# Substitutions in a nanobody against a bacterial rhodanese-like domain-containing protein

Target, a bacterial rhodanese-like domain-containing protein: MNFVKNLTLSQVNSMIETLIQEMNLDQVYQAFQTPPENTVFLDIRRPEEWAEGVIPGAETIRLNNLNQVLEKLDKSKTYIVICRSGFRSEIACQEMAEAGFKNLFNFADGMLAWYEKGYPTAQVNT

Starting nanobody, numbered sequentially along the chain: QVQLQESGGGLVQAGGSLRLSCAASGRTSKNFAIGWFRQAPGKEREFVAAITWSSGDTKYVDSVKGRFTISRDNSKNTVYLEMNSLKPEDTAVYYCGAEDSLTDISEKPSRYDYWGQGTQVTVSS

Structure prediction before any mutation:
């Protein structure tokens, strides 16, 4: 639809929310085991949080640097966005949607749920 | 986008009371905690009290226990800090911050990713 510039802020926010889907732990784990094509796991936590372990293969870009690198990311890919509890990653998804990313999933309960289940983790190269 | 706005600061005499408010812009996730911190001139920002949004768990620094009460009103997306029996050493700029949390609360400012602009509390002797 080509009429975005005539929409209210509320209407724009509603459209952005429909671009972002939530994934629970089981769905994220299934995607980890059998990665869909053109899908990136994106961990937007701080570096000291990555030290506790990330989902293997995840890209790491801390949230406060994300806007500076959005133009370098392939907006046609699918992103599963990850933080500690789903709070920051929802905000990151909203920022990415505003920047034109179309296929966004928020990991709703984040790495806390991943750690509690005992699922695999990797260390970020230090 | 998360926005935090403090209100309720002011000048009060020792032994008096103030109620601070921290209004948060609503989003779908409830997996966060709101913490109150304070900063006196030349000092580091220090933890005062916090509450988890979903579970309602609270934590207080020892110096305010029994005098300050933190609470939340889910319908207004607002956290309150009731400050009673105020002392001159409570004088500071009070900030609210938000961190990712399910049931845990951090006292470290570095764990809070979003901050309000602060509200001045001045307690005269």

All structures and binding effects described here are computed predictions, not measurements.

Design 1. N31T, D100S and L102F are made together. In CDR1, Asn31 hydrogen-bonds to the target's Ser85 and Asp109. In CDR3, Asp100 nestles against target Arg84, Ser85, Phe87 and Arg88, forming hydrogen bonds and a salt bridge to Arg88, while Leu102 rests on target Ser85 and Leu112. With these substitutions, predicted binding suffers badly, and the starting nanobody remains the working design. No reliable bound arrangement emerges. Losing the carboxylate at 100 is a plausible cause, but the substitutions cannot be judged separately.

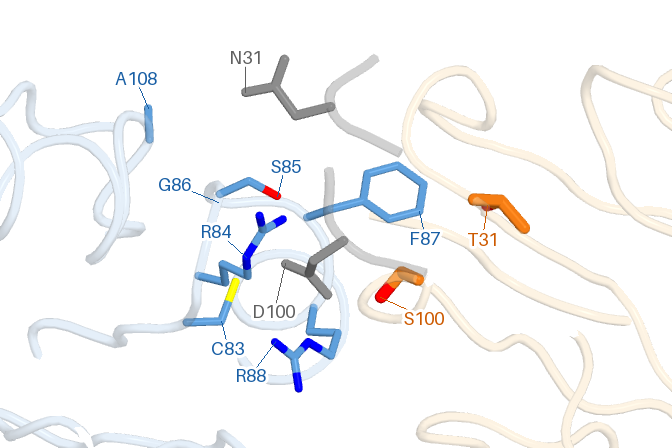
D100S and N31T near target residues Cys83 to Arg88 and Ala108, with old side chains gray, new ones orange and the target blue. The close-ups each come from a single predicted structure, whose polar contacts are dashed; a bond that most other predictions lack is treated as absent in the text.

Design 2. F32W enlarges Phe32 of CDR1, which lies against Phe87 on a target helix. Following F32W, the modelled complex shows severely impaired binding, and Phe32 stays. The nanobody cannot be placed with confidence, perhaps because the larger indole ring fits poorly where a phenyl ring sat.

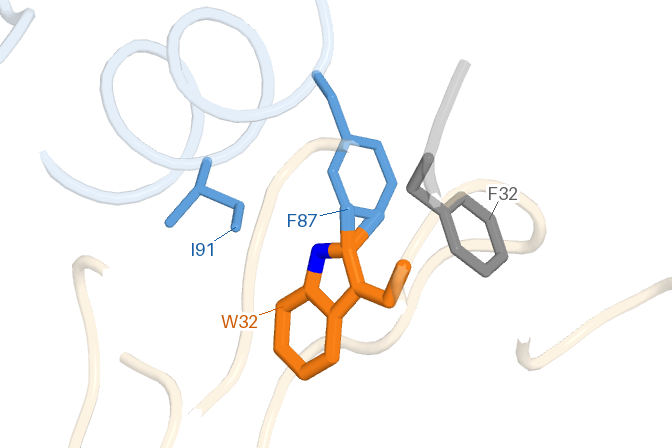
F32W with target Phe87 and Ile91.

Design 3. T103G removes the side chain of Thr103, a CDR3 residue with no consistent contact with the target. The binder with T103G should bind more avidly than the working design, and takes its place. Gly103 makes no lasting contact either, so contacts do not explain the gain. Glycine allows unusual backbone angles, which may help the loop position its neighbors.

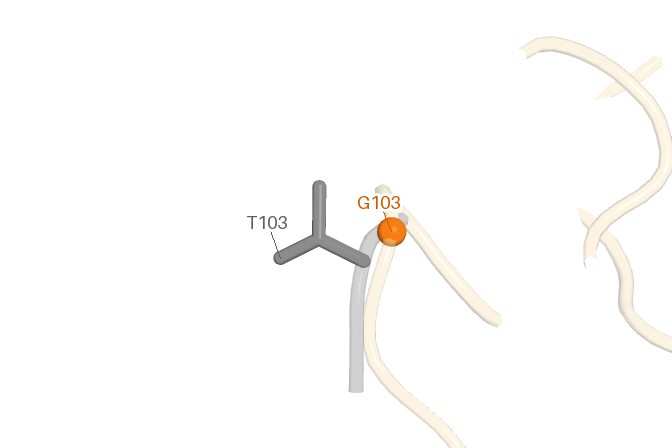
T103G, with no target residue near enough to be drawn.

Design 4. D100E lengthens the acidic side chain that hydrogen-bonds to target Ser85 and pairs with Arg88. Predicted affinity for this variant goes down steeply, and the substitution is not kept. No dependable binding geometry is found. Since the charge is unchanged, the extra methylene may be hard to accommodate with the surrounding binder residues as they stand.

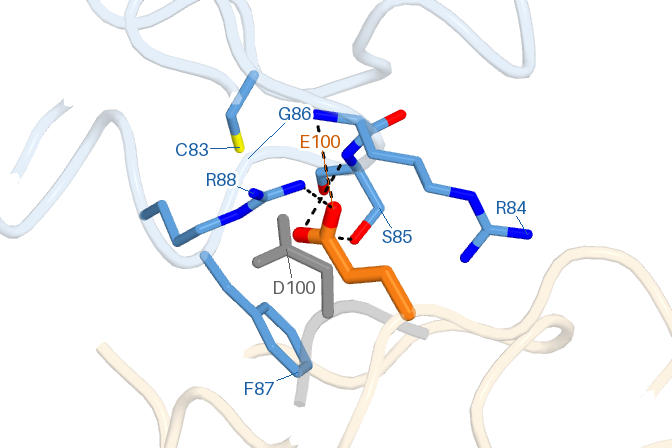
D100E with target residues Cys83 to Arg88.

Design 5. F32L exchanges the CDR1 ring that meets target Phe87 for a branched aliphatic side chain. On the matter of F32L, predicted binding suffers greatly, so Phe32 is retained. The complex has no well-defined arrangement. Leucine is hydrophobic too, but with tryptophan also faring poorly, the site seems to need phenylalanine's particular size and flat shape.

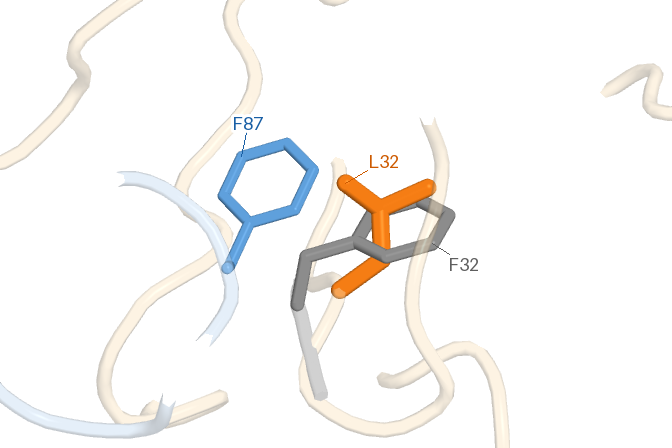
F32L beside target Phe87, with the variant laid onto the earlier design's pose.

Design 6. D113P replaces Asp113 of CDR3, which forms salt bridges with the target's Arg46 and Arg88. Following D113P, the computed complex shows greatly impaired binding, and the working design is unchanged. The binding mode becomes uncertain. Proline cannot pair with arginine and also constrains the backbone, and either effect could contribute.

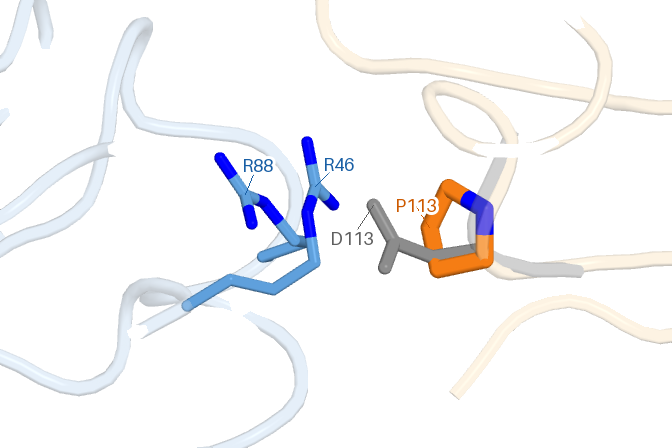
D113P near target Arg46 and Arg88, with the variant superposed on the earlier design's pose.

Design 7. T28R, D100E and L102V are combined. Thr28 in CDR1 hydrogen-bonds to target Glu90, Asp100 sits against the target's Arg84 to Arg88 segment, and Leu102 touches target Ser85 and Leu112. This binder should bind more avidly than the working design, and all three substitutions are carried forward. Arg28 forms a salt bridge with Glu90. Glu100 keeps the Arg88 salt bridge and hydrogen-bonds to the backbone of Ser85, Gly86 and Phe87, while Val102 keeps Leu112 but leaves Ser85. Elsewhere, the binder's Ser110 and Arg111 gain backbone hydrogen bonds to target Arg46, and Asn31 loses some of its hydrogen bonds. D100E did poorly alone, so its effect appears to depend on its partners. The smaller valine may make room for it, but no single substitution can be credited.

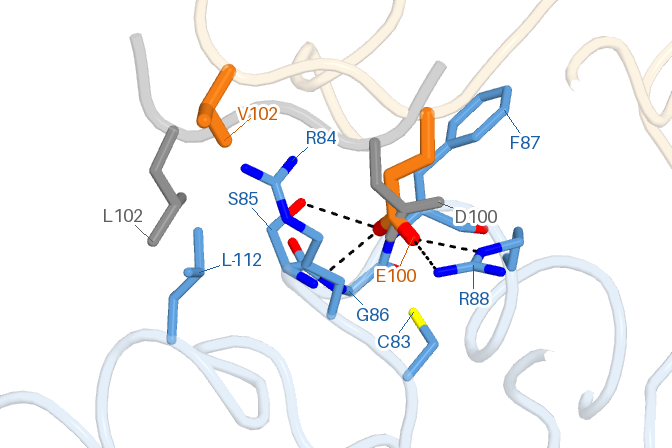
D100E and L102V with target residues Cys83 to Arg88 and Leu112.

Design 8. E100Q swaps a carboxylate for an amide where Glu100 engages the target's Arg88 and the backbone just before it. Predicted affinity for the E100Q variant falls sharply, and Glu100 stays. No trustworthy bound structure results. Glutamine is almost the same size, so the negative charge probably matters. A carboxylate suits both the arginine and the backbone NH groups typically exposed at the start of a helix.

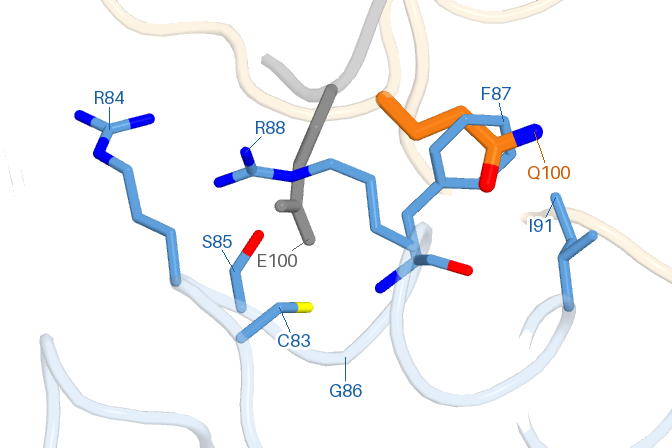
E100Q among target residues Cys83 to Arg88 and Ile91, with the variant laid onto the earlier design's pose.

Design 9. N31H, E100L and V102P alter Asn31, which hydrogen-bonds to the backbone of target Ser85, Glu100, which pairs with target Arg88, and Val102, which leans on target Leu112. With this set, predicted binding suffers heavily, and none is kept. The nanobody finds no convincing position. Leucine at 100 offers neither charge nor side-chain hydrogen bonds, which could be enough to explain the loss, although the other substitutions may add to it.

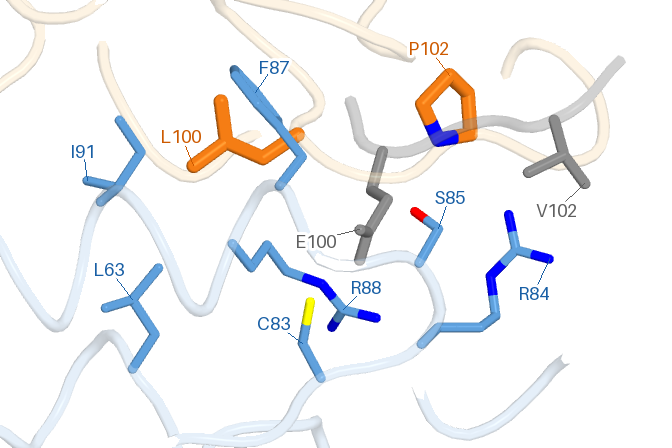
E100L and V102P with target Leu63, Cys83, Arg84, Ser85, Phe87, Arg88 and Ile91.

Design 10. N31I, V102L and D113E come next. Asn31 contacts target Ser85, Val102 contacts target Leu112, and Asp113 now pairs with target Arg46 and rests on Leu63. Following these substitutions, the modelled complex shows much weaker binding, and the working design stands. The arrangement is too uncertain to read contacts from. Isoleucine gives up a hydrogen-bonding amide, leucine may crowd Glu100, and glutamate shifts the charge that meets Arg46. Any of these could be responsible.

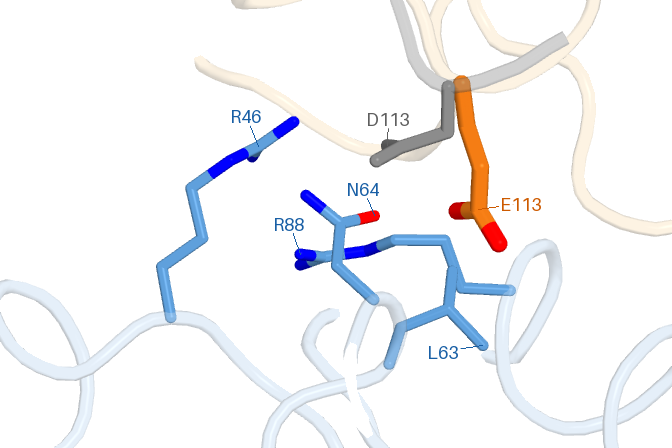
D113E near target Arg46, Leu63, Asn64 and Arg88, with the variant superposed on the earlier design's pose.

Design 11. R27H changes Arg27 of CDR1, which in the working design lies against target Phe87. The binder with R27H is expected to bind more avidly, and becomes the working design. His27 touches the same residue, so the contacts offer no clear explanation. A compact, mostly neutral ring may suit this hydrophobic neighbor better than a long, charged chain.

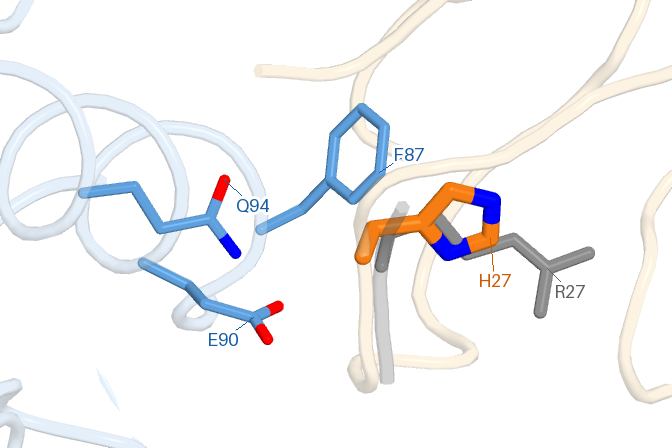
R27H with target Phe87, Glu90 and Gln94.

Design 12. F32W is tried on the current background, where Phe32 still meets target Phe87. Predicted affinity for this variant goes down a long way, and Phe32 is kept. This time Trp32 can be seen resting on Phe87, so a lost contact is not the explanation. The bulkier ring may fit less well or disturb the binder's own loops.

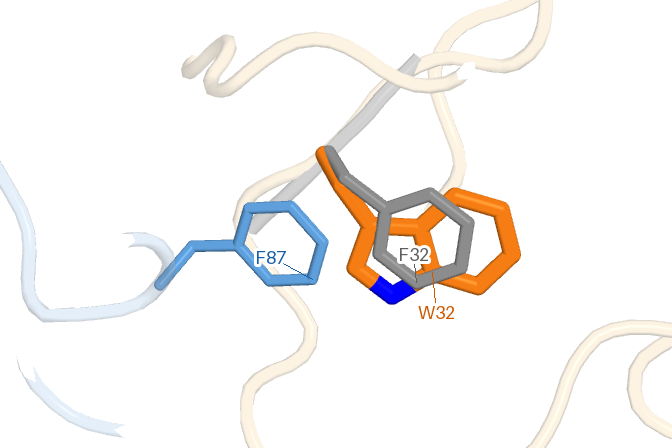
F32W against target Phe87.

Design 13. Y114L replaces Tyr114 at the end of CDR3, which spreads over the target's helical residues Leu63, Phe87 and Ile91. On the matter of Y114L, predicted binding improves, and the substitution joins the working design. Leu114 only grazes Ile91, but other contacts shift. The binder's Val2 takes over from Gln1 in hydrogen-bonding to target Gln94, Arg28 reaches the backbone of target Ile20, and Asp113 settles against target Arg88, while His27 leaves Phe87. The smaller side chain may let the whole nanobody seat itself better.

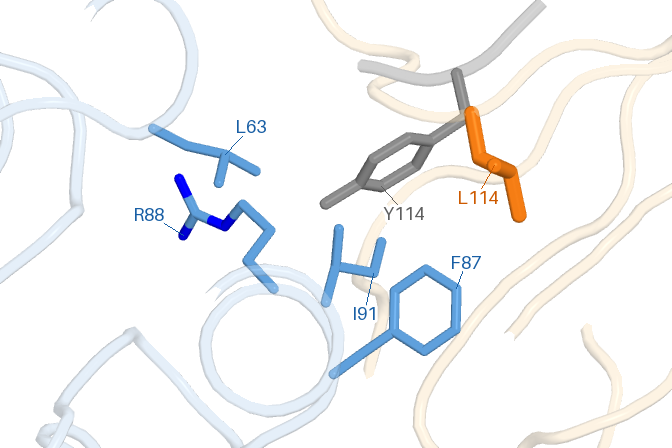
Y114L with target Leu63, Phe87, Arg88 and Ile91.

Design 14. R28T restores the starting residue. Arg28 now forms a salt bridge with target Glu22 and hydrogen-bonds to the backbone of target Glu17 and Ile20, while its own backbone bonds to target Glu90. Following R28T, the computed complex shows strongly impaired binding, so Arg28 stays. Thr28 hydrogen-bonds only to Glu90. The backbone bonds from Val2 and Gly26 to target Gln94, and from Ser29 to Glu90, also disappear. Arginine's reach and charge seem to secure this whole edge of the interface.

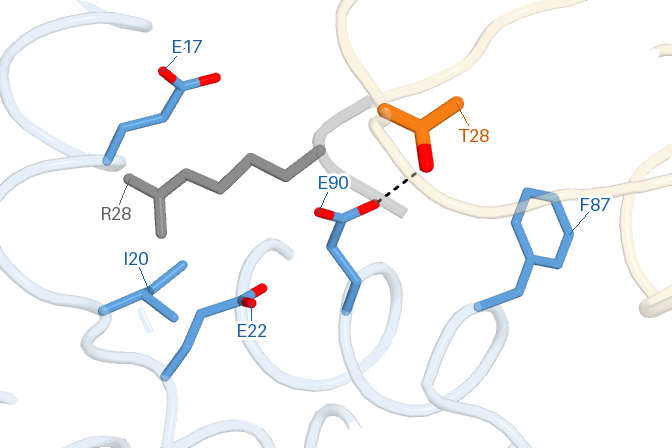
R28T with target Glu17, Ile20, Glu22, Phe87 and Glu90.

Design 15. R28M puts a long, uncharged side chain in place of the arginine that reaches target Glu17, Ile20 and Glu22. The binder with R28M should bind less avidly than the working design, and is set aside. Met28 keeps the backbone bond to target Glu90 and lies against Phe87, but loses the other polar contacts. This packing may be why it costs less than threonine, yet length apparently cannot replace the guanidinium group.

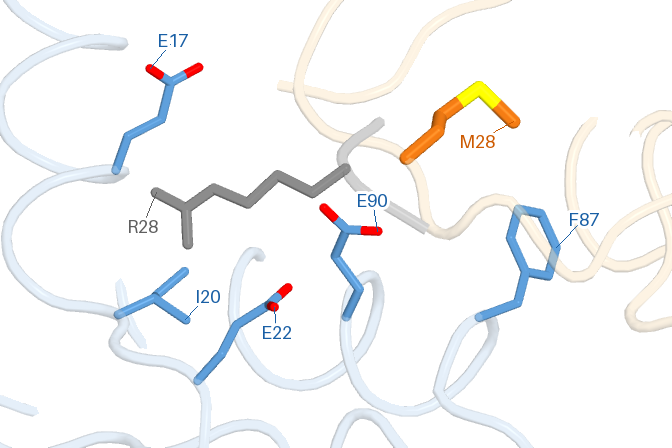
R28M with target Glu17, Ile20, Glu22, Phe87 and Glu90.

Design 16. S29Y enlarges Ser29 of CDR1, which touches target Phe87 and bonds to Glu90 through its backbone. Predicted affinity for the S29Y variant drops steeply, and Ser29 remains. Tyr29 makes broad contact with the target, including hydrogen bonds to Glu22 and Asn106. However, Arg28 loses Glu17 and Glu22 and pairs with Glu90 instead, and Glu100 loses its bond to the backbone of target Arg88. The tyrosine seems to displace interactions worth more than those it adds.

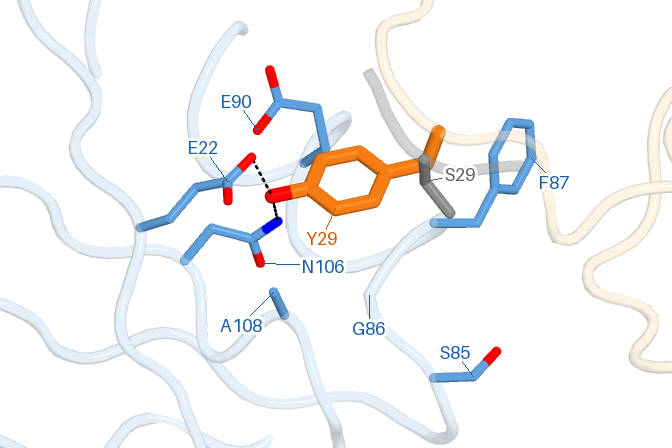
S29Y with target Glu22, Ser85, Gly86, Phe87, Glu90, Asn106 and Ala108.

Design 17. D104N, S110R and D113S all lie in CDR3. Asp104 forms a salt bridge with target Arg84, Ser110 brushes target Arg46, and Asp113 pairs with Arg46 while resting on Leu63 and Arg88. With these substitutions, predicted binding suffers, and they are not adopted. Asn104 and Arg110 make no persistent contact, and Ser113 only skims target Leu63, Arg88 and Ile91. Removing acids and adding a base probably suits this arginine-rich surface poorly, though the individual effects are unresolved.

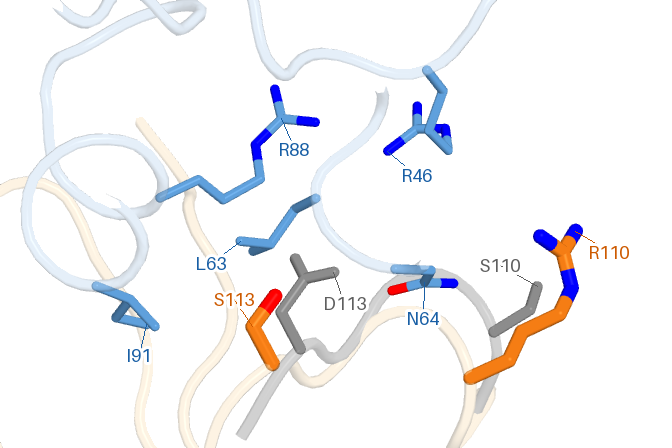
D113S and S110R with target Arg46, Leu63, Asn64, Arg88 and Ile91.

Design 18. D113Y alone replaces the aspartate that pairs with target Arg46 and touches Leu63 and Arg88. Following D113Y, the modelled complex shows impaired binding, and Asp113 is kept. Tyr113 lies on target Leu63 and Ile91, and the binder's Arg111 moves against Arg46. The added hydrophobic contact apparently does not make up for the lost salt bridge.

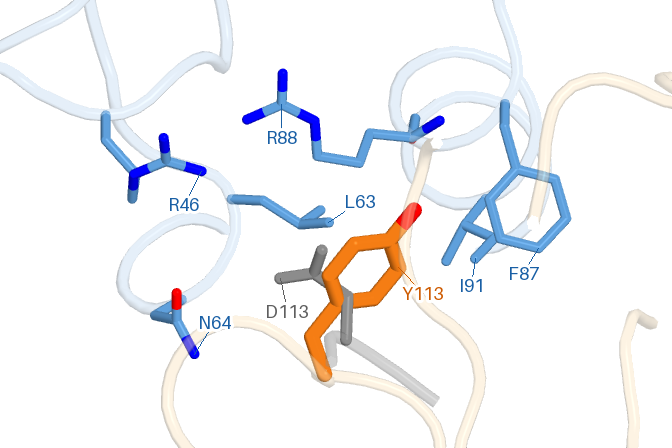
D113Y with target Arg46, Leu63, Asn64, Phe87, Arg88 and Ile91.

The best overall is design 13, which carries R27H, T28R, D100E, L102V, T103G and Y114L. It has a confidently modelled interface and is predicted to bind far better than the starting nanobody.

Final sequence: QVQLQESGGGLVQAGGSLRLSCAASGHRSKNFAIGWFRQAPGKEREFVAAITWSSGDTKYVDSVKGRFTISRDNSKNTVYLEMNSLKPEDTAVYYCGAEESVGDISEKPSRYDLWGQGTQVTVSS

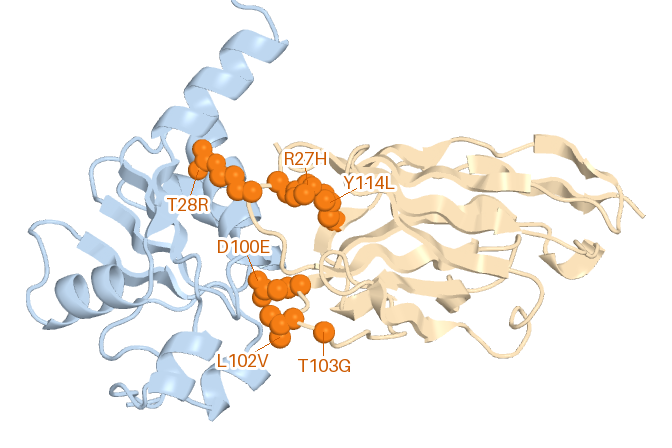
The whole final complex, with the target pale blue, the binder pale orange and the side chains that differ from the start as orange spheres.

Against this target, the predictions favor a hydrophobic center with matched charges on either side. The target's Phe87 is that center, surrounded by the binder's Val2, Ser29, Phe32, Ala98 and Glu100. Position 32 does best as phenylalanine, and position 29 as a small serine rather than a tyrosine.

On the basic side, the predictions favor acids: Glu100 for target Arg88 and the neighboring backbone, Asp113 for Arg46, and probably Asp104 for Arg84. Glutamate at 100 is favored only in the company of Arg28 and Val102, the latter resting on target Leu112. On the acidic side, Arg28 supplies the length and positive charge to reach target Glu22 and nearby backbone, while the CDR1 backbone holds Glu90. Asn31 bonds to target Ser85, though its importance is never tested alone. Histidine at 27, glycine at 103 and leucine at 114 are each preferred to a larger original, despite little direct contact in the final complex.

The changes to avoid are neutralizing positions 28, 100 or 113, resizing Phe32, and adding bulk that gains contacts at the expense of existing salt bridges.